A methionine on one of the target's helices is the landmark of this site, with aromatic and aliphatic side chains from the starting nanobody gathered around it. The target is an HTH arsR-type domain-containing protein.

Target sequence: MADLFKALADSTRRIIMDELALRDGQTLFEICGRLAMIHELAMSRQAVSQHLAVLEDAGLVISRREGRYKLHHLDTAPLREIAERWPQTHTNDQGTNQ

Starting nanobody (VHH): EVQLVESGGGLVQPGGSLRLSCAASGFTSNPFYYIHWVRRAPGKGEELVARLYVLFGYTYYADSVKGRFTISADISKNTAYLQMNSLRVEDTAVYYCARRDFLVIGGGFYITPLHWGQGTLVTVSS

Folding the sequences together gives this model.
């Protein structure tokens, strides 16, 4: 839980999660390229790898070896813990709280 | 040393088509770049018309041109294109291409400056 909030606090890590939401299962090279080319965040491979390690420790990224490639996958299941931490009865808002 | 040269502009009637080219020289032939097409019409400042991220194949189009314009690139010829169909009087503008390359060194990406062409005039009138 503490690691989850720390992981989400960094804007680069949120951008990494956004890119994995658009295309899941990326190598470190692909993630580096997306950060640099789309977001103009030119970072070393080591710096990006450290961000991925923080996301993995928080359970937000899962790495799997698929053939000779290490692919990174987004896992949003831990975010449910945040959503459920302070439950509010706004679920019937679809039914008109206005 | 690096240059972008636009071509293909001219006078065309409404409903017509033009194909703009952006020929790059002095750049390396690689997929690690993006291309913009930007237009400047009298009284309307700059408008981003289209963008292509060559490596990923992602495109963006302004709402005013969606379905009529298509951006593409031929990496081997170091040339990008803007196919403009169903042209309207409102498309009259000077069209510029702009390109930013990324160097890949040791698997890391490094940003280079954005380069602009000199523009090509498109006039749509009857």
């Amino acid at each position: 839980m503490a690691d989850l909030f720390k992981a989400l606090a960094d804007s680069t890590r949120r951008i990494i999660m956004d890119e994995l939401a658009l295309r899941d299962g990326q190598t470190l090279f692909e993630i580096c390229g997306r950060l640099a080319m789309i977001h103009e965040l030119a970072m070393s491979r080591q710096a990006v790898s450290q961000h991925l390690a923080v996301l993995e420790d928080a359970g937000l990224v899962i790495s799997r070896r698929e053939g000779r490639y290490k692919l990174h996958h987004l896992d949003t299941a831990p975010l449910r813990e945040i959503a459920e931490r302070w439950p509010q009865t706004h679920t019937n808002d679809q039914g008109t709280n206005q | 040393e690096v240059q972008l040269v636009e071509s293909g502009g001219g006078l065309v009637q409404p409903g017509g088509s033009l194909r703009l080219s952006c020929a790059a020289s002095g750049f390396t032939s690689n997929p690690f770049y993006y291309i913009h097409w930007v237009r400047r019409a009298p009284g309307k400042g700059e408008e981003l018309v289209a963008r292509l991220y060559v490596l990923f194949g992602y495109t963006y189009y302004a709402d005013s041109v969606k379905g009529r314009f298509t951006i593409s690139a031929d990496i081997s010829k170091n040339t990008a294109y803007l196919q403009m169909n169903s042209l309207r009087v409102e498309d009259t503008a000077v069209y510029y291409c702009a390109r930013r390359d990324f160097l890949v060194i040791g698997g890391g990406f490094y940003i280079t400056p954005l380069h602009w062409g000199q523009g090509t005039l498109v006039t749509v009138s009857s």

Numbering runs sequentially along each chain, with no antibody scheme. Every structure and every shift in binding here is computed by a model, and none is measured.

That methionine is M37. At the start, the binder's CDR2 covers it and the target's I38, while CDR3 spreads across the target's F29, A36, M37 and A42. Binder residues Y34 and R100 make polar contacts with the target's E40.

Y34S/Y53S/I111E appears inconsequential for predicted binding, so the start remains the running best. In CDR1, S34 loses the hydrogen bond to target E40, and in CDR3, E111 only grazes target A42. The binder's Y58 also lets go of target R34. In CDR2, however, S53 gives up target I38 but stays against M37, and both it and binder R51 gain hydrogen bonds to that methionine's backbone, which may offset the losses.

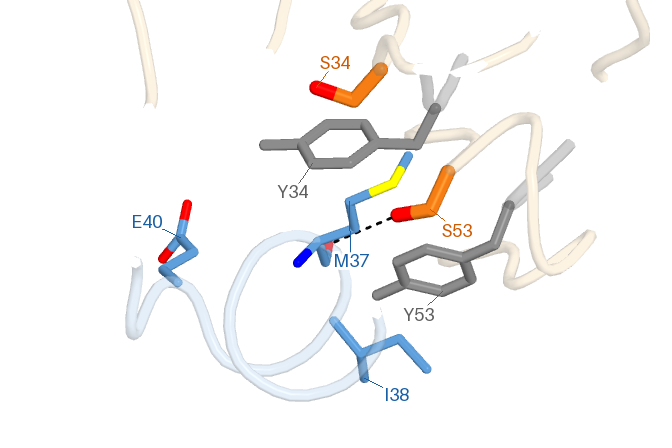
Y53S and Y34S near target M37, I38 and E40, with old side chains in gray, new ones in orange and target residues in blue. In every panel, a dashed line is a polar contact in that particular model; the text goes by what most predictions agree on, which may be fewer bonds.

The variant modeled next is Y58T/F109M, and it appears to impair binding. Binder Y58 normally hydrogen-bonds to target R34 and leans on I38, while binder F109 lies across target F29, C32, G33, A36 and M37. The model cannot place this variant reliably, so the loss of those rings is only a plausible cause.

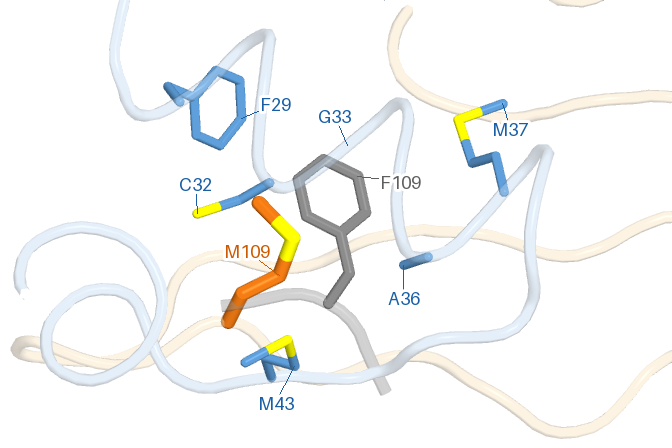
F109M beside target F29, C32, G33, A36 and M37.

With Y53W/F102L in place, the binder is predicted to underperform the running best. Both original rings touch target M37, with Y53 also reaching I38 and CDR3's F102 reaching A36. Enlarging one and shrinking the other may spoil the fit, though the new pose is too uncertain to tell.

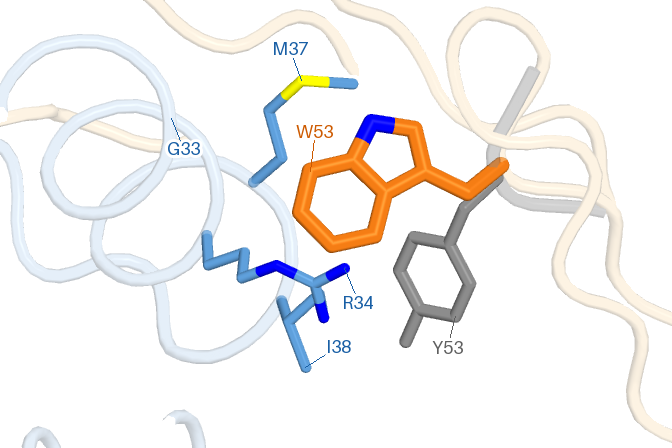
Y53W overlaid on the earlier design's pose, with target G33, R34, M37 and I38.

From what the model says, G108N likely enhances binding. This CDR3 glycine has no lasting contact, whereas asparagine hydrogen-bonds to the backbone of target R45. The amide seems to add a polar anchor beside the hydrophobic patch, and the change is carried forward.

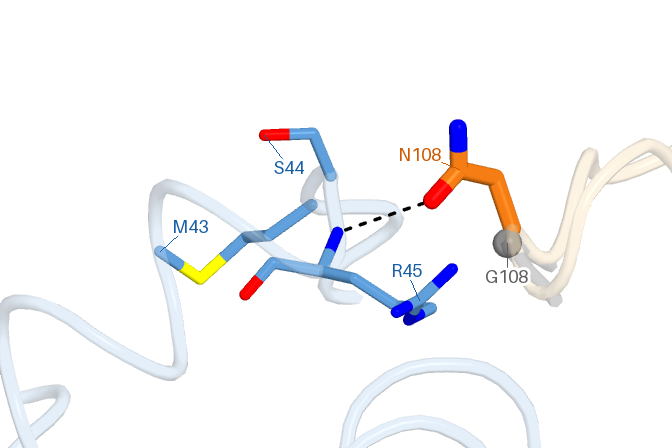
G108N alongside target M43, S44 and R45.

Y33F/I111Y appears detrimental to predicted binding. In the running best, CDR1's Y33 only brushes target M37, and binder I111 rests on target E40 and A42. Tyrosine could be too bulky at 111, but without a trustworthy pose or single changes, that cannot be separated from the lost hydroxyl at 33.

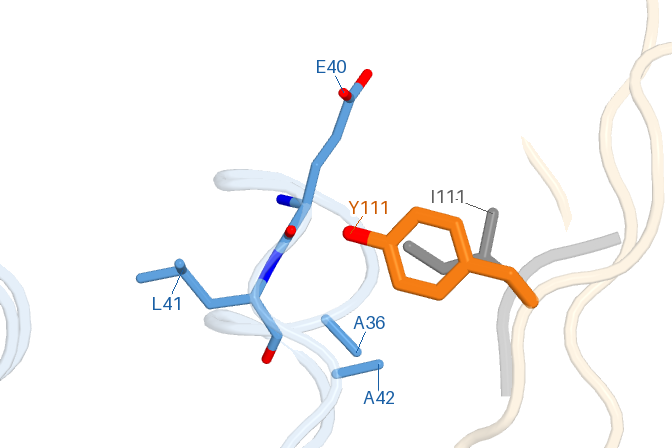
I111Y near target A36, E40, L41 and A42.

Modeled alone, Y53A appears to impair binding severely. Alanine removes the ring that covers target M37 and I38, and no dependable pose emerges. In this background, presumably, nothing makes up for that packing.

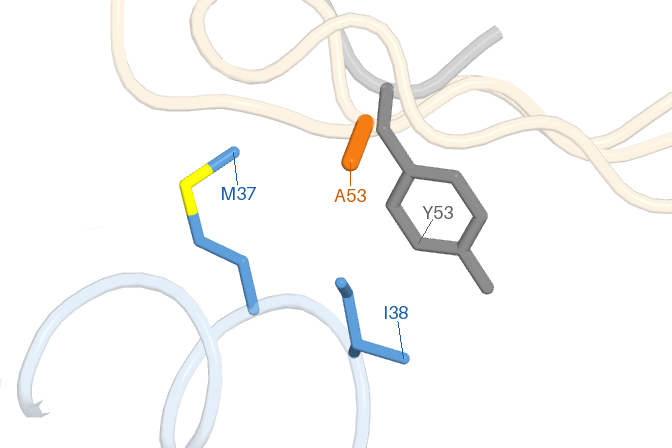
Y53A next to target M37 and I38.

Carrying Y34S/N108D/I111K, the binder falls short of the running best in the prediction. The replaced residues supply a hydrogen bond to target E40, another to the backbone of target R45, and packing on target E40 and A42, respectively. The new arrangement is unresolved, so no single change can be blamed.

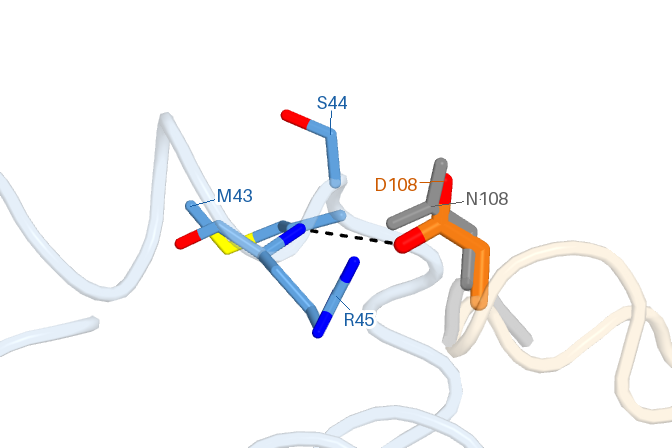
N108D with target M43, S44 and R45.

According to the model, G106Y/F109A likely diminishes binding by a wide margin. CDR3's G106 hydrogen-bonds through its backbone to target R45, and tyrosine may restrict that turn, while alanine strips away F109's broad contact with the helix. Either could explain why the variant finds no clear placement.

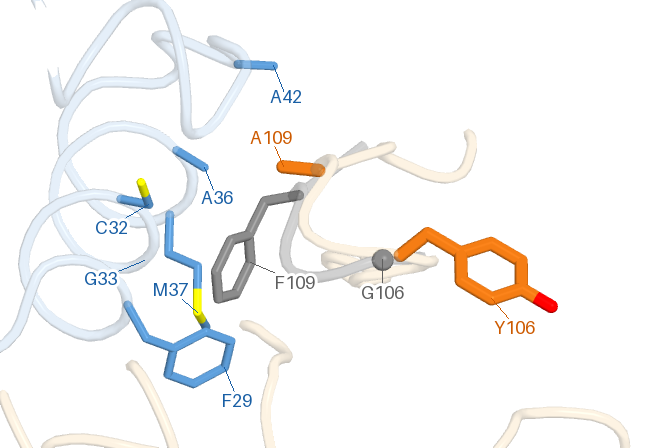
F109A and G106Y overlaid on the earlier design's pose, with target F29, C32, G33, A36, M37 and A42.

F109L appears highly detrimental to predicted binding. Leucine is still hydrophobic, so greasiness alone seems insufficient. The pose is uncertain, but a reasonable inference is that the shallow surface around target G33, between F29 and M37, suits a flat ring better than a branched chain.

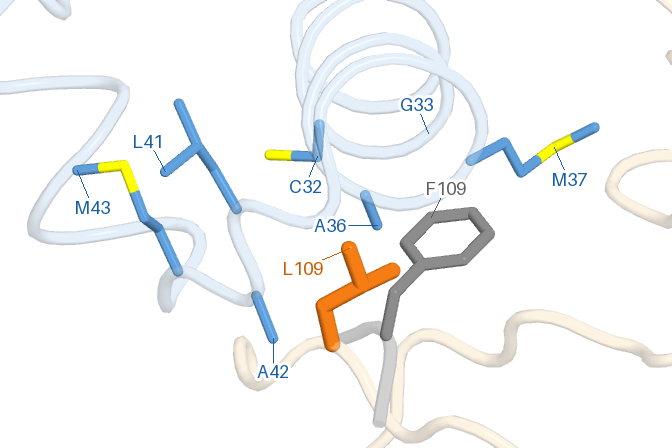
F109L among target C32, G33, A36, M37 and nearby loop residues.

What is modeled in this case is F102V, and it appears to weaken binding sharply. The phenylalanine sits against target A36 and M37. Valine may be too short to reach them, although the model offers no reliable structure to check.

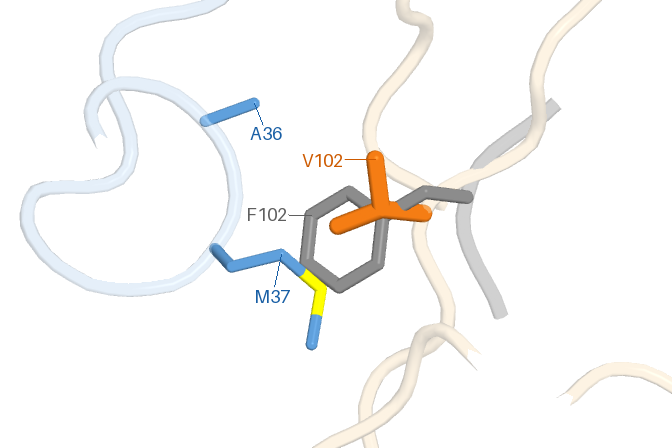
F102V beside target A36 and M37.

With G107D in place, the binder is expected to fall far below the running best. This CDR3 glycine only skims target F29 and R45, and the variant has no settled pose, so contacts do not explain the drop. The loop may need glycine's small size or backbone freedom.

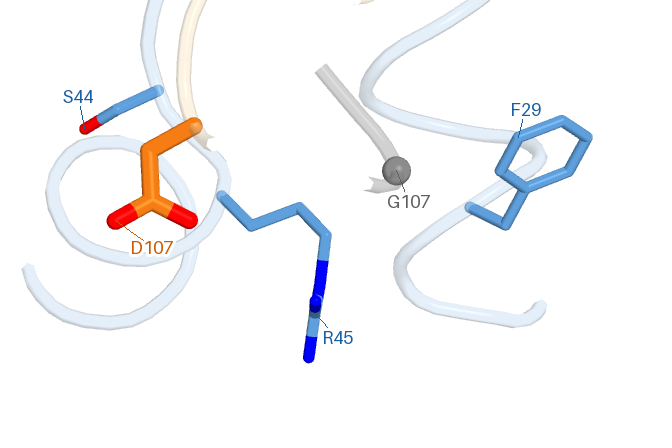
G107D overlaid on the earlier design's pose, with target F29, S44 and R45.

The model suggests that Y53W/F56A likely diminishes binding. W53 keeps the packing on target M37 and I38 and adds a hydrogen bond to the M37 backbone. A56, however, abandons the contacts this CDR2 position has with target G33, R34, M37 and I38, and binder F109 slips off M37. Those losses probably outweigh the new bond.

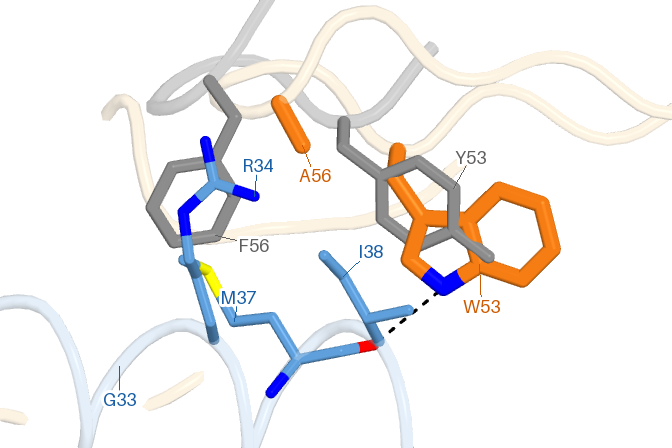
Y53W and F56A with target G33, R34, M37 and I38.

Y34N/I111P appears beneficial to predicted binding and becomes the running best. N34 trades the hydrogen bond to target E40 for one to the M37 backbone. P111 also leaves E40 but stays on target A42, and binder G106 loses its bond to target R45. The new backbone contact may help, as may a loop stiffened by proline, but neither change is tested alone.

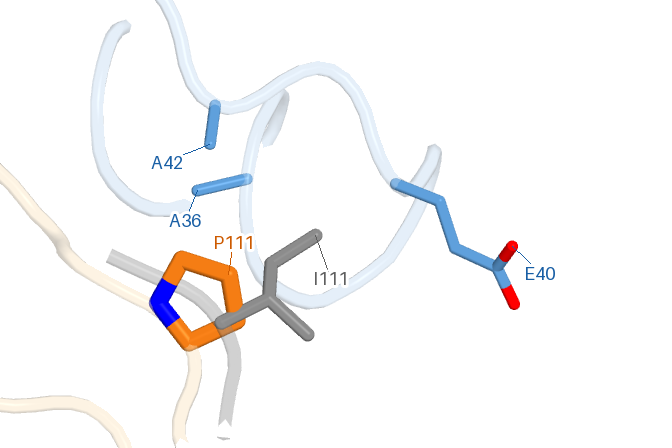
I111P near target A36, E40 and A42.

When F56Q/F102Y is modeled, it appears to impair binding. Y102 retains its packing and adds a hydrogen bond to the backbone of target A36, while Q56 swaps broad nonpolar contact for a hydrogen bond to target R34. Target M37 also loses binder L55 and picks up binder F32. As with F56A, losing the ring at 56 is the likelier cost.

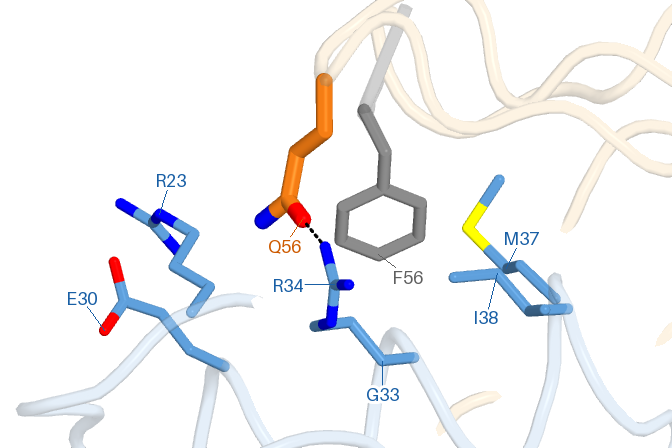
F56Q with target R23, E30, G33, R34, M37 and I38.

With Y33G, the binder is predicted to underperform the running best. Only a glancing contact with target M37 disappears, which hardly accounts for the result. Perhaps the tyrosine supports the shape of CDR1 and glycine loosens it.

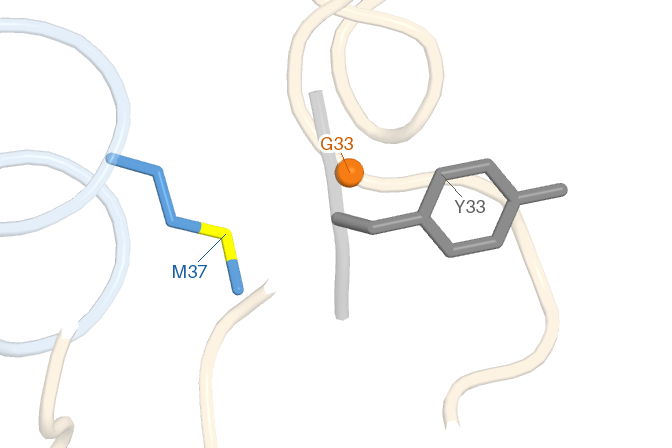
Y33G beside target M37.

From what the model says, F32Y/Y53A/N108D likely enhances binding greatly, and all three changes are kept. D108 preserves the hydrogen bond to the backbone of target R45, adds a salt bridge to its side chain and nestles against target S44. In CDR1, Y32 leaves target F29 and just brushes M37. A53 still touches M37, and binder R51 now hydrogen-bonds to the backbones of target M37 and I38. Binder G106 regains its bond to target R45, while binder Y58 loses its bond to target R34.

Both Y53A and N108D also occur in losing variants, so context seems to matter. R51 gains its backbone contacts here and in the first variant, where positions 34 and 53 are likewise both smaller than tyrosine. Shrinking the pair may make room for it, though no variant isolates the source of this gain.

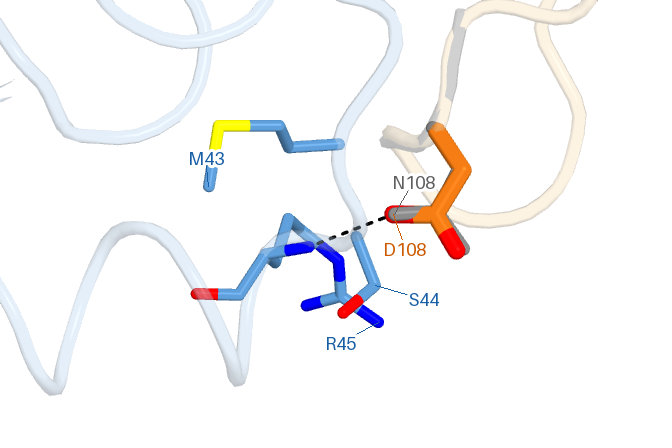
N108D shown against target M43, S44 and R45.

That variant is the overall best, with F32Y/Y34N/Y53A/G108D/I111P relative to the start and far better predicted binding.

Final sequence: EVQLVESGGGLVQPGGSLRLSCAASGFTSNPYYNIHWVRRAPGKGEELVARLAVLFGYTYYADSVKGRFTISADISKNTAYLQMNSLRVEDTAVYYCARRDFLVIGGDFYPTPLHWGQGTLVTVSS

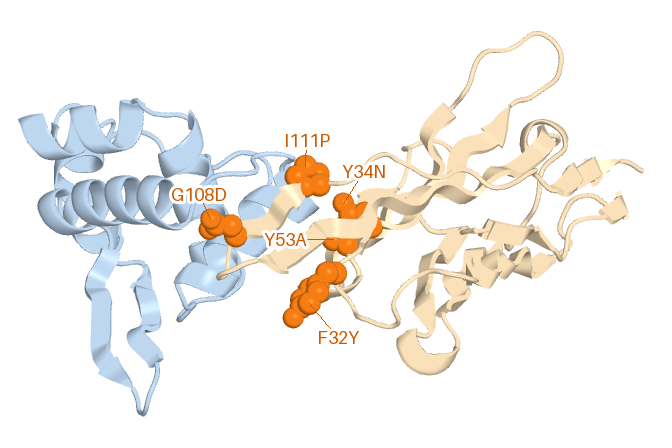
The whole final complex, with the target in pale blue, the binder in pale orange and the side chains that differ from the start as orange spheres.

For this target, the predictions favor a hydrophobic cover over the helix from F29 to I38. The binder's F102 and F109 have the clearest case for staying aromatic, and F56 probably belongs with them, with L55, Y58 and V104 filling in. Around that core, they favor polar groups that reach the target's backbone (binder N34 and R51), an aspartate at 108 facing target R45, and a compact P111 on target A42. Avoid shrinking the core rings or trading their packing for a hydrogen bond, putting aspartate at binder 107, or reducing binder Y33 to glycine. Alanine at binder 53 is favored only in company with other changes, apparently when R51 can reach the target.